# Tuning a minibinder against peptide-methionine (S)-S-oxide reductase

The target is peptide-methionine (S)-S-oxide reductase.

Target sequence: MATVKIGFGGGCHWCTEAVFQSLRGVTKVEQGFIKSHAPHDSYSEAALITFDSSVIPLDVLIDVHLRTHASTSPHKMRGKYRSSIYVLSQQVAAETSAVLEKLQGGFADKIVTMVLPFDGFKPSLEQFHDYYRTNSERPFCKTYIDPKLAKIRRQFGNYYASASTNPSN

Starting binder: NKKLDEEDLMEAVWEIVKQGNPEKSKKQRKKLLKKMEKEENAIEYLEGLLEKYEHRAIEIDDKETKRAVKLLKKLIKEFKKQ

Structure prediction before any mutation:
């Protein structure tokens, strides 16, 4: 009953995938591309997240996202790497907007992340799914993902479940 | 000591890709390589971003992404010559 879907975009979807896979209460992470309505109707790198809201609250997911991508930077790659939260209902849209407003005080610069209606998902190629989990020793994982996971462990340790490979599976 | 994030290097690469003047492009590459010499594991940052752009070039028919792949290969080659 507490299962919720929401999309997150902001940087490379390899990073987004690994970040959300590391969180307790996130039950599914789909790597790909998400679009909204015009003028945000191009597919942009994102992940579609399924989570148990009784285990991890929406405001924690949003806070993690804002702290693991350049959420205050209007950099020129924003056309390809839209900083967005994609919502499937008006109720979640209102809740997300209120959370962003509340969290703004924790950032020195204005948060540029948009709340957008979800309008489509396109999965990336299967060979790139679970990029961190399949081999965390790759250059991208060590240089760009590990620091984000370390940040989650420090700042959101109550919700950290580990995104790394576990030999006991 | 701040770690270079993937969006920081993406922006730097994009600025060079958009530069139409070869002389300014060369100066921008040299400046970026000098900045990267200060990073522990600088070559891994470049190789990691190349992996990402090569993936994106397979997924999306995007001319800027293809130019970024070529640029990153050139940067890696130039960095290794030092």
């Amino acid at each position: 009953m507490a299962t919720v879907k929401i999309g997150f975009g902001g940087g490379c979807h390899w990073c987004t995938e690994a970040v959300f896979q590391s969180l307790r209460g996130v039950t599914k992470v789909e790597q790909g591309f998400i679009k909204s309505h015009a003028p945000h109707d191009s597919y942009s790198e994102a992940a579609l997240i399924t989570f148990d809201s009784s285990v991890i609250p929406l405001d924690v997911l949003i806070d993690v996202h804002l702290r693991t991508h350049a959420s205050t930077s209007p950099h020129k790659m924003r056309g390809k790497y839209r900083s967005s939260i994609y919502v499937l209902s008006q109720q979640v849209a209102a809740e997300t907007s209120a959370v962003l407003e509340k969290l703004q005080g924790g950032f020195a610069d204005k948060i540029v992340t948009m709340v957008l209606p979800f309008d489509g998902f396109k999965p990336s190629l299967e060979q790139f799914h679970d990029y961190y989990r399949t081999n965390s020793e790759r250059p991208f994982c060590k240089t760009y993902i590990d620091p984000k996971l370390a940040k989650i462990r420090r700042q959101f340790g109550n919700y950290y479940a580990s995104a790394s490979t576990n030999p006991s599976n | 000591n701040k770690k270079l994030d993937e969006e920081d290097l993406m922006e730097a690469v994009w600025e060079i890709v958009k530069q139409g003047n070869p002389e300014k492009s060369k100066k921008q590459r040299k400046k970026l390589l000098k900045k990267m010499e200060k990073e522990e594991n600088a070559i891994e940052y470049l190789e990691g971003l190349l992996e990402k752009y090569e993936h994106r070039a397979i997924e999306i028919d995007d001319k800027e992404t293809k130019r970024a792949v070529k640029l990153l290969k050139k940067l890696i080659k130039e960095f290794k010559k030092q």

All structures and binding outcomes here are computational estimates, and none has been measured.

## Charged side chains across the interface

The first variant changes the starting binder with Glu15Lys, Glu51Phe and Glu64Arg, and predicted affinity decreases sharply. The binder cannot be placed reliably, so only the old contacts offer clues. Its Glu15 and Glu64 form salt bridges with target Lys76 and Lys80, which would probably repel positive replacements. Phenylalanine also cannot make Glu51's hydrogen bond to target Tyr131.

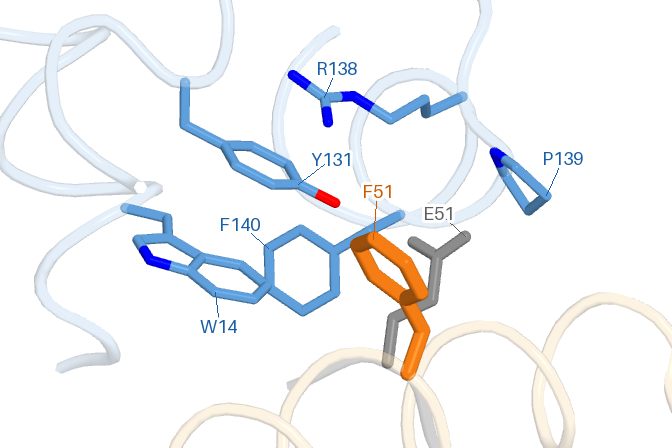
Glu51Phe near target Trp14, Tyr131 and Pro139, with the old side chain gray, the new one orange and target residues blue. Each close-up shows one of several predicted models, with close polar atoms joined by dashes; only those that persist from model to model count as bonds in the text.

Asp5Tyr, Glu7Asn and His55Ile, also made on the starting design, are strongly disfavored by the calculation. Tyr5 gives up a salt bridge to target Lys148. Asn7 still hydrogen-bonds to target His75 but loses Gly11, Ala70 and Arg78, while Ile55 keeps target Trp14 and Phe128 but leaves His13. Removing acids that face positive partners is a plausible cost.

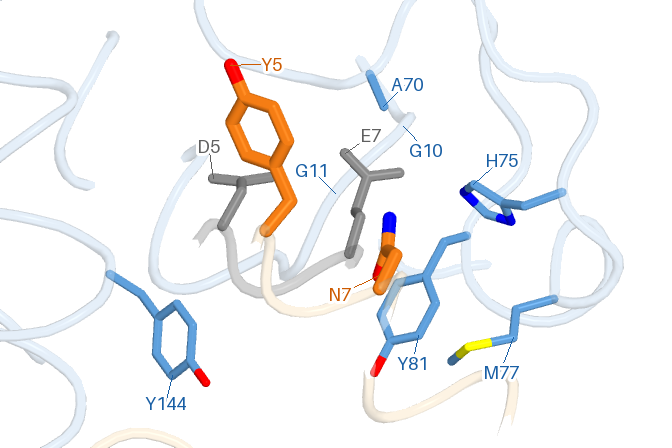
Glu7Asn and Asp5Tyr, with target Ala70, His75 and Tyr144.

## The surface around target Cys12 and Tyr81

With Trp14Asn, Lys52His and Ile60Glu, the binder outperforms the starting design in silico. In helix 3, His52 gives up lysine's salt bridge to target Glu45 and its contacts with His13 and Trp14. It stays against target Cys12 and Phe140 and gains a hydrogen bond to Tyr81, so a compact polar ring may suit this aromatic site.

Binder Asn14 keeps only target Met77 among the tryptophan's partners, and Glu60 leaves target Phe33 to graze Lys80. No single change can take the credit, and all three carry forward in the new incumbent.

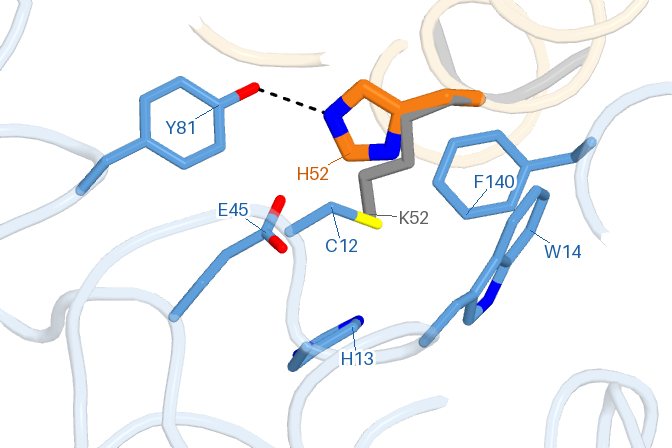
Lys52His among target Cys12, Glu45, Tyr81 and Phe140.

Adding Lys3Glu and Glu7Asp is predicted to diminish binding greatly. In helix 1, Asp7 retains the hydrogen bond to the backbone of target Ala70 but no longer reaches Gly11, His75 or Arg78. Aspartate is one carbon shorter than glutamate, which suggests that length matters as well as charge. Glu3 also makes weaker contact with target Pro147.

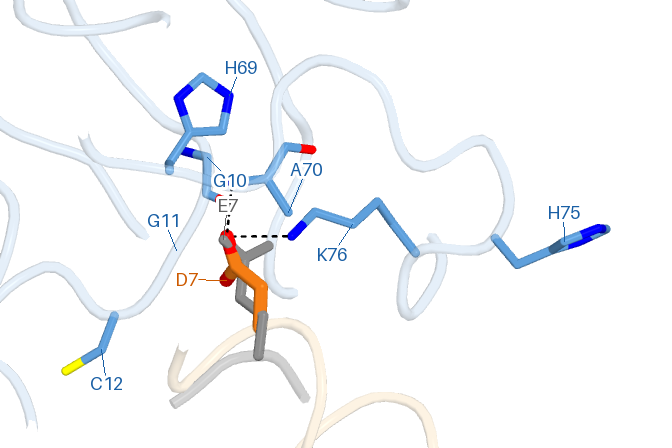
Glu7Asp beside target Gly11, Ala70 and His75.

## Salt bridges on binder helices 3 and 1

Next come Glu44Lys, Leu49Arg and Arg56Tyr, which the calculation heavily disfavors. No trustworthy bound arrangement emerges. In the incumbent, Glu44 pairs with target Lys142 and Arg56 with target Glu45, and neither replacement can preserve its salt bridge. Arg49 also puts a charge where leucine only brushes target Tyr144.

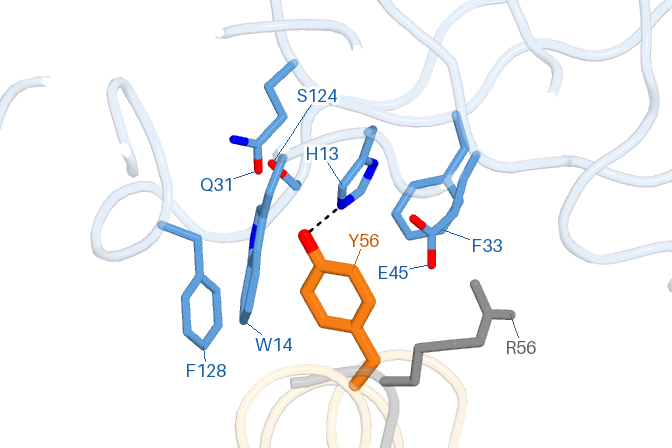
Arg56Tyr with target Trp14, Phe33 and Glu45.

The variant with Lys3Leu, Glu7Lys and Asp62Asn underperforms by a wide margin in silico, and its position on the target is uncertain. Judging from the incumbent, Lys7 would bring a positive charge toward target Arg78, and neutral Asn62 would forfeit the salt bridge to target Lys80. How Leu3 would meet target Pro147 is unknown.

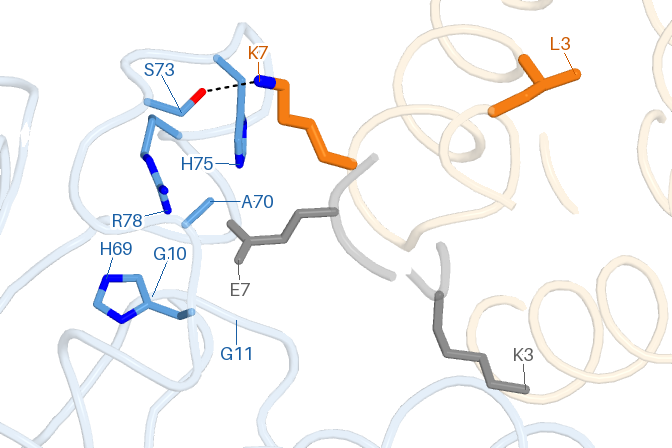
Glu7Lys and Lys3Leu, with target Ala70, His75 and Arg78.

## The target helix around Tyr144

Glu6Ala, Tyr45Lys and Glu59Asn together make predicted affinity decrease steeply. Binder Glu6 hydrogen-bonds to the backbone of target Cys12, lies against Phe140 and Tyr144, and pairs with Lys148. Alanine keeps only Tyr144, and the neighboring binder Asp5 and Glu7 lose their salt bridges too. Lys45 preserves tyrosine's contacts, while Asn59 loses target Ser124 and a hydrogen bond to the Leu125 backbone.

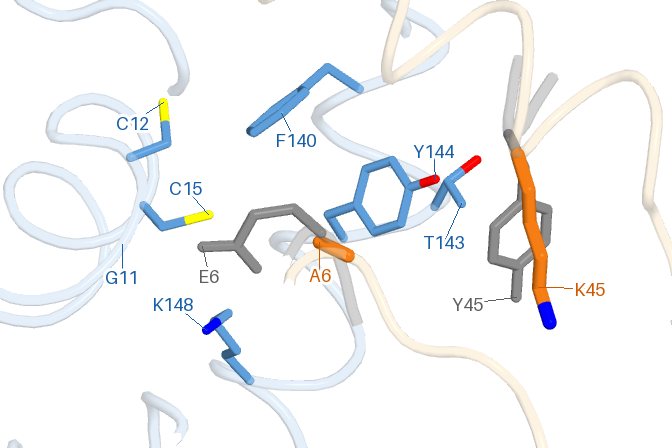
Glu6Ala and Tyr45Lys near target Cys12, Tyr144 and Lys148.

The calculation strongly disfavors Glu6Gln, Leu49Ile and His52Phe. Glutamine matches glutamate's size yet loses target Cys12 and Lys148, hinting that the charge matters. Phe52 adds contact with target Trp14 but cannot hydrogen-bond to Tyr81, and Ile49 settles against target Tyr144. The extra nonpolar contact apparently fails to replace the polar bonds.

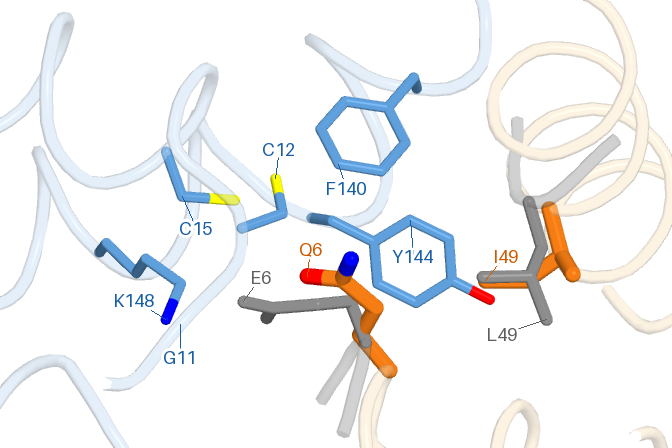
Glu6Gln and Leu49Ile near target Cys12, Phe140 and Tyr144.

Combining Glu44Met with Tyr45Lys and Glu59Asn leaves predicted affinity about level, and the incumbent stays. Met44 trades a salt bridge for packing against target Pro139, Lys142 and Thr143. Lys45 keeps the hydrogen bond to target Tyr144, which comes from the binder's backbone, and Asn59 retains only target Leu125. These last two changes also accompanied Glu6Ala, making that alanine the likely culprit there, although Met44 could be compensating here.

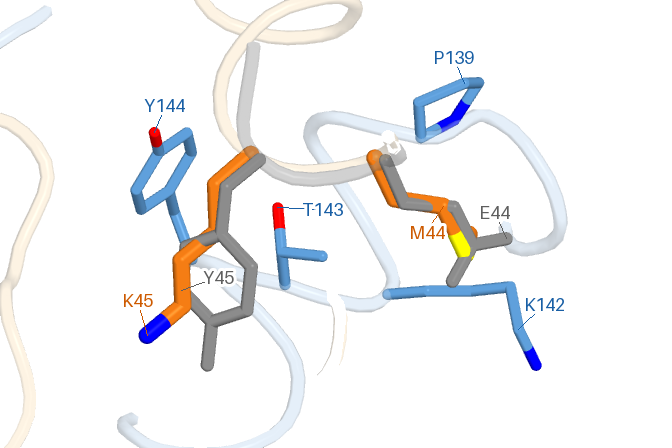
Glu44Met and Tyr45Lys along target Pro139, Lys142, Thr143 and Tyr144.

## Hydrogen bonds from binder helices 1 and 3

Glu7Asn paired with Arg56Ser is predicted to diminish binding severely. Asn7 again holds only target His75. Serine is too short to replace arginine's packing against target Glu45, Lys80 and Tyr81, and it has no charge to offer Glu45. Binder Glu60 now sits near that same acid, possibly adding repulsion.

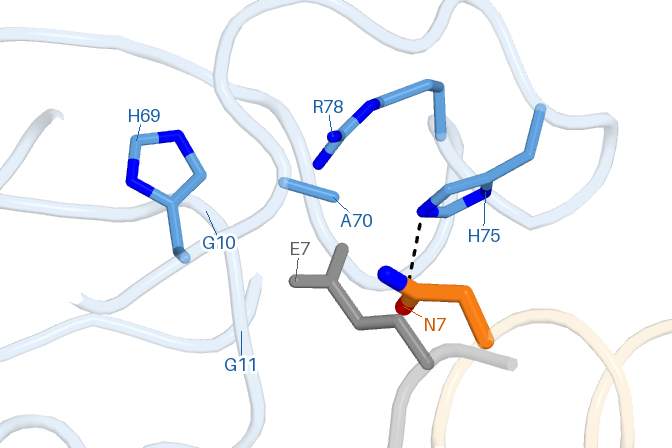
Glu7Asn with target Gly11, Ala70, His75 and Arg78.

Predicted affinity decreases greatly with Glu11Phe and Tyr45Asn. Phe11 rests against target His75 as glutamate does. Asn45 gains a hydrogen bond to target Thr143 but loses Tyr144, while binder Asp5 and Glu6 lose their holds on target Lys148 and Cys12, respectively. Since lysine at 45 keeps the Tyr144 contacts and can be tolerated, reach may matter more here than an aromatic ring.

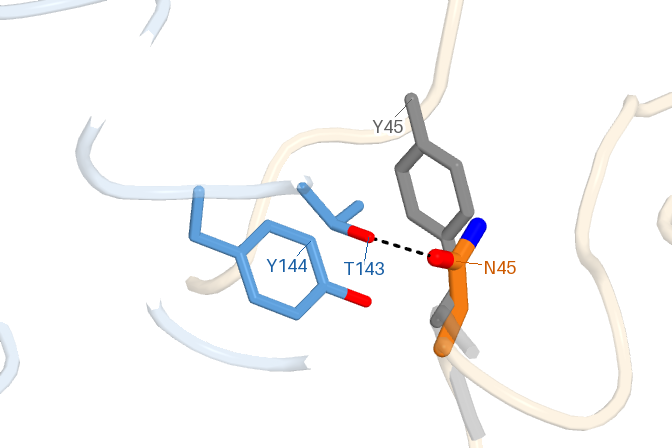
Tyr45Asn beside target Thr143 and Tyr144.

A binder carrying Leu49Met, Glu51Asn and Tyr53Phe markedly underperforms in silico and yields no dependable complex. The incumbent's Leu49 and Tyr53 only skim the target. Its Glu51, however, lies against target Trp14 and Pro139 and hydrogen-bonds to Tyr131 and the Phe140 backbone. Shorter, neutral asparagine probably cannot span that network, though the other changes may contribute.

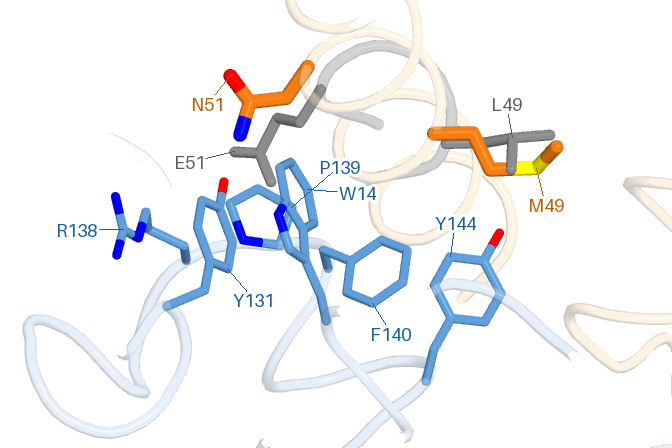
Glu51Asn and Leu49Met laid onto the earlier design's pose, near target Trp14, Tyr131, Phe140 and Tyr144.

## The rim and the patch around target Phe128

Glu44Asp and Ile58Val make little difference to predicted binding and are not carried forward. Asp44 still pairs with target Lys142 and adds contact with Pro139, while Val58 still meets target Leu125 and Phe128. Both shorter side chains seem adequate, although binder Glu51 loses its contacts with target Pro139 and Phe140.

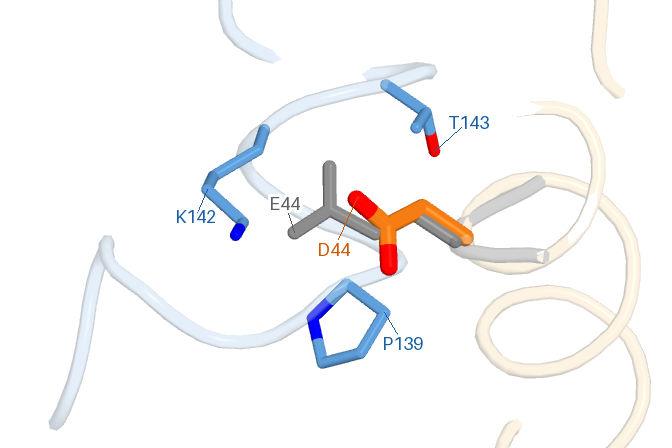
Glu44Asp next to target Pro139, Lys142 and Thr143.

The loop changes Leu4Ile and Glu60Ala are disfavored by the calculation. Either residue at 4 only grazes target Tyr144, and Ala60 gives up a faint contact with target Lys80. Elsewhere in the binder, Glu44 loses its salt bridge and His55 its hydrogen bond, while Glu64 regains a salt bridge. These scattered shifts do not clearly explain the result.

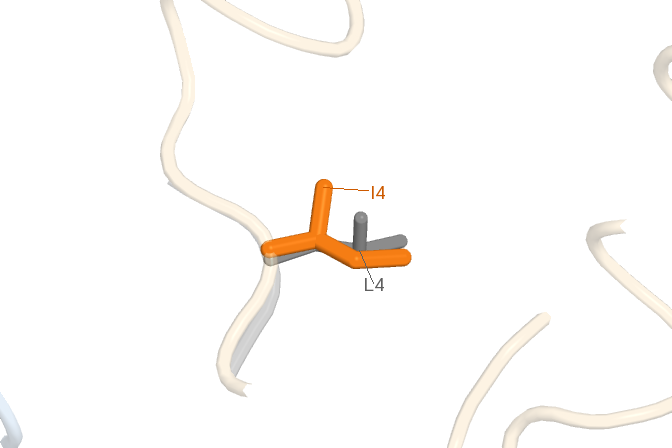
Leu4Ile, with no target residue close enough to be drawn.

His55Ala with Lys74Glu is predicted to boost binding, and this variant becomes the incumbent. Ala55 drops the hydrogen bond to target His13 but stays against Trp14 and Phe128. Binder Glu59 now also reaches target Phe128, perhaps because alanine leaves room, and binder Glu64 pairs with target Lys80. Glu74, in helix 4, makes no lasting target contact but could act through overall charge, so the credit cannot be divided.

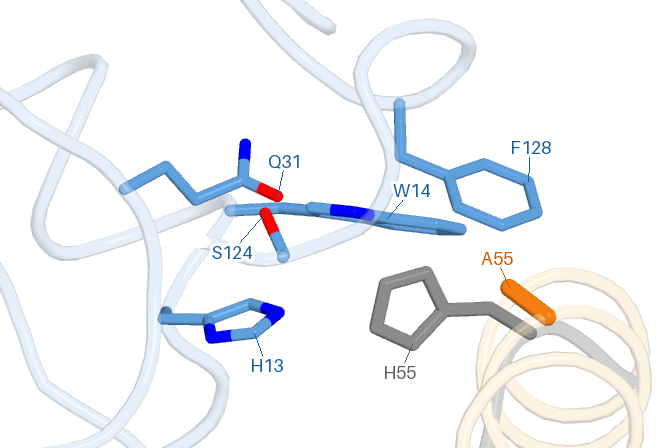
His55Ala near target His13, Trp14 and Phe128.

## What this target wants

The best design overall carries Trp14Asn, Lys52His, His55Ala, Ile60Glu and Lys74Glu. It outperforms the start in silico, with a confidently predicted interface.

Final binder: NKKLDEEDLMEAVNEIVKQGNPEKSKKQRKKLLKKMEKEENAIEYLEGLLEHYEARAIEEDDKETKRAVKLLKELIKEFKKQ

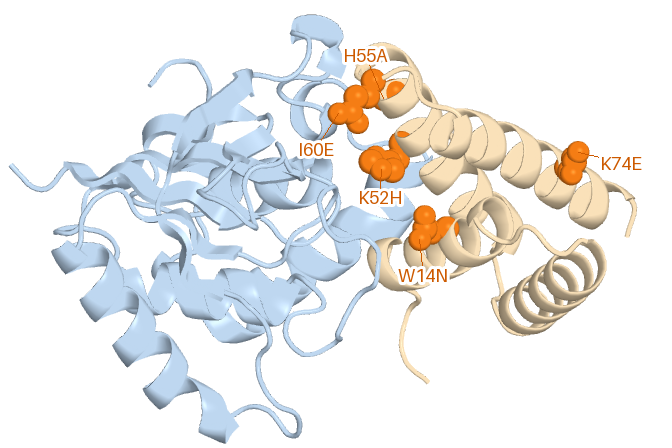
The final complex, with the target pale blue, the binder pale orange and side chains that differ from the start as orange spheres.

In binder helix 1, the predictions favor glutamates at 6 and 7. Glu6 links the target's Cys12 backbone to Lys148, and Glu7 reaches target Gly11 and Ala70. Every variant that shortens, neutralizes or reverses either acid fares far worse, though always alongside other changes.

In helix 3, they favor Glu51 for hydrogen bonding to target Tyr131, a polar ring at 52 beside target Tyr81, and Arg56 opposite target Glu45. Position 45 appears to need enough length to lie along target Tyr144, whereas alanine suffices at 55. Binder positions 44, 58 and 59 look more forgiving.

The calculations argue against placing positive side chains opposite the target's lysines and Arg78, and against trading well-connected polar side chains for hydrophobic bulk.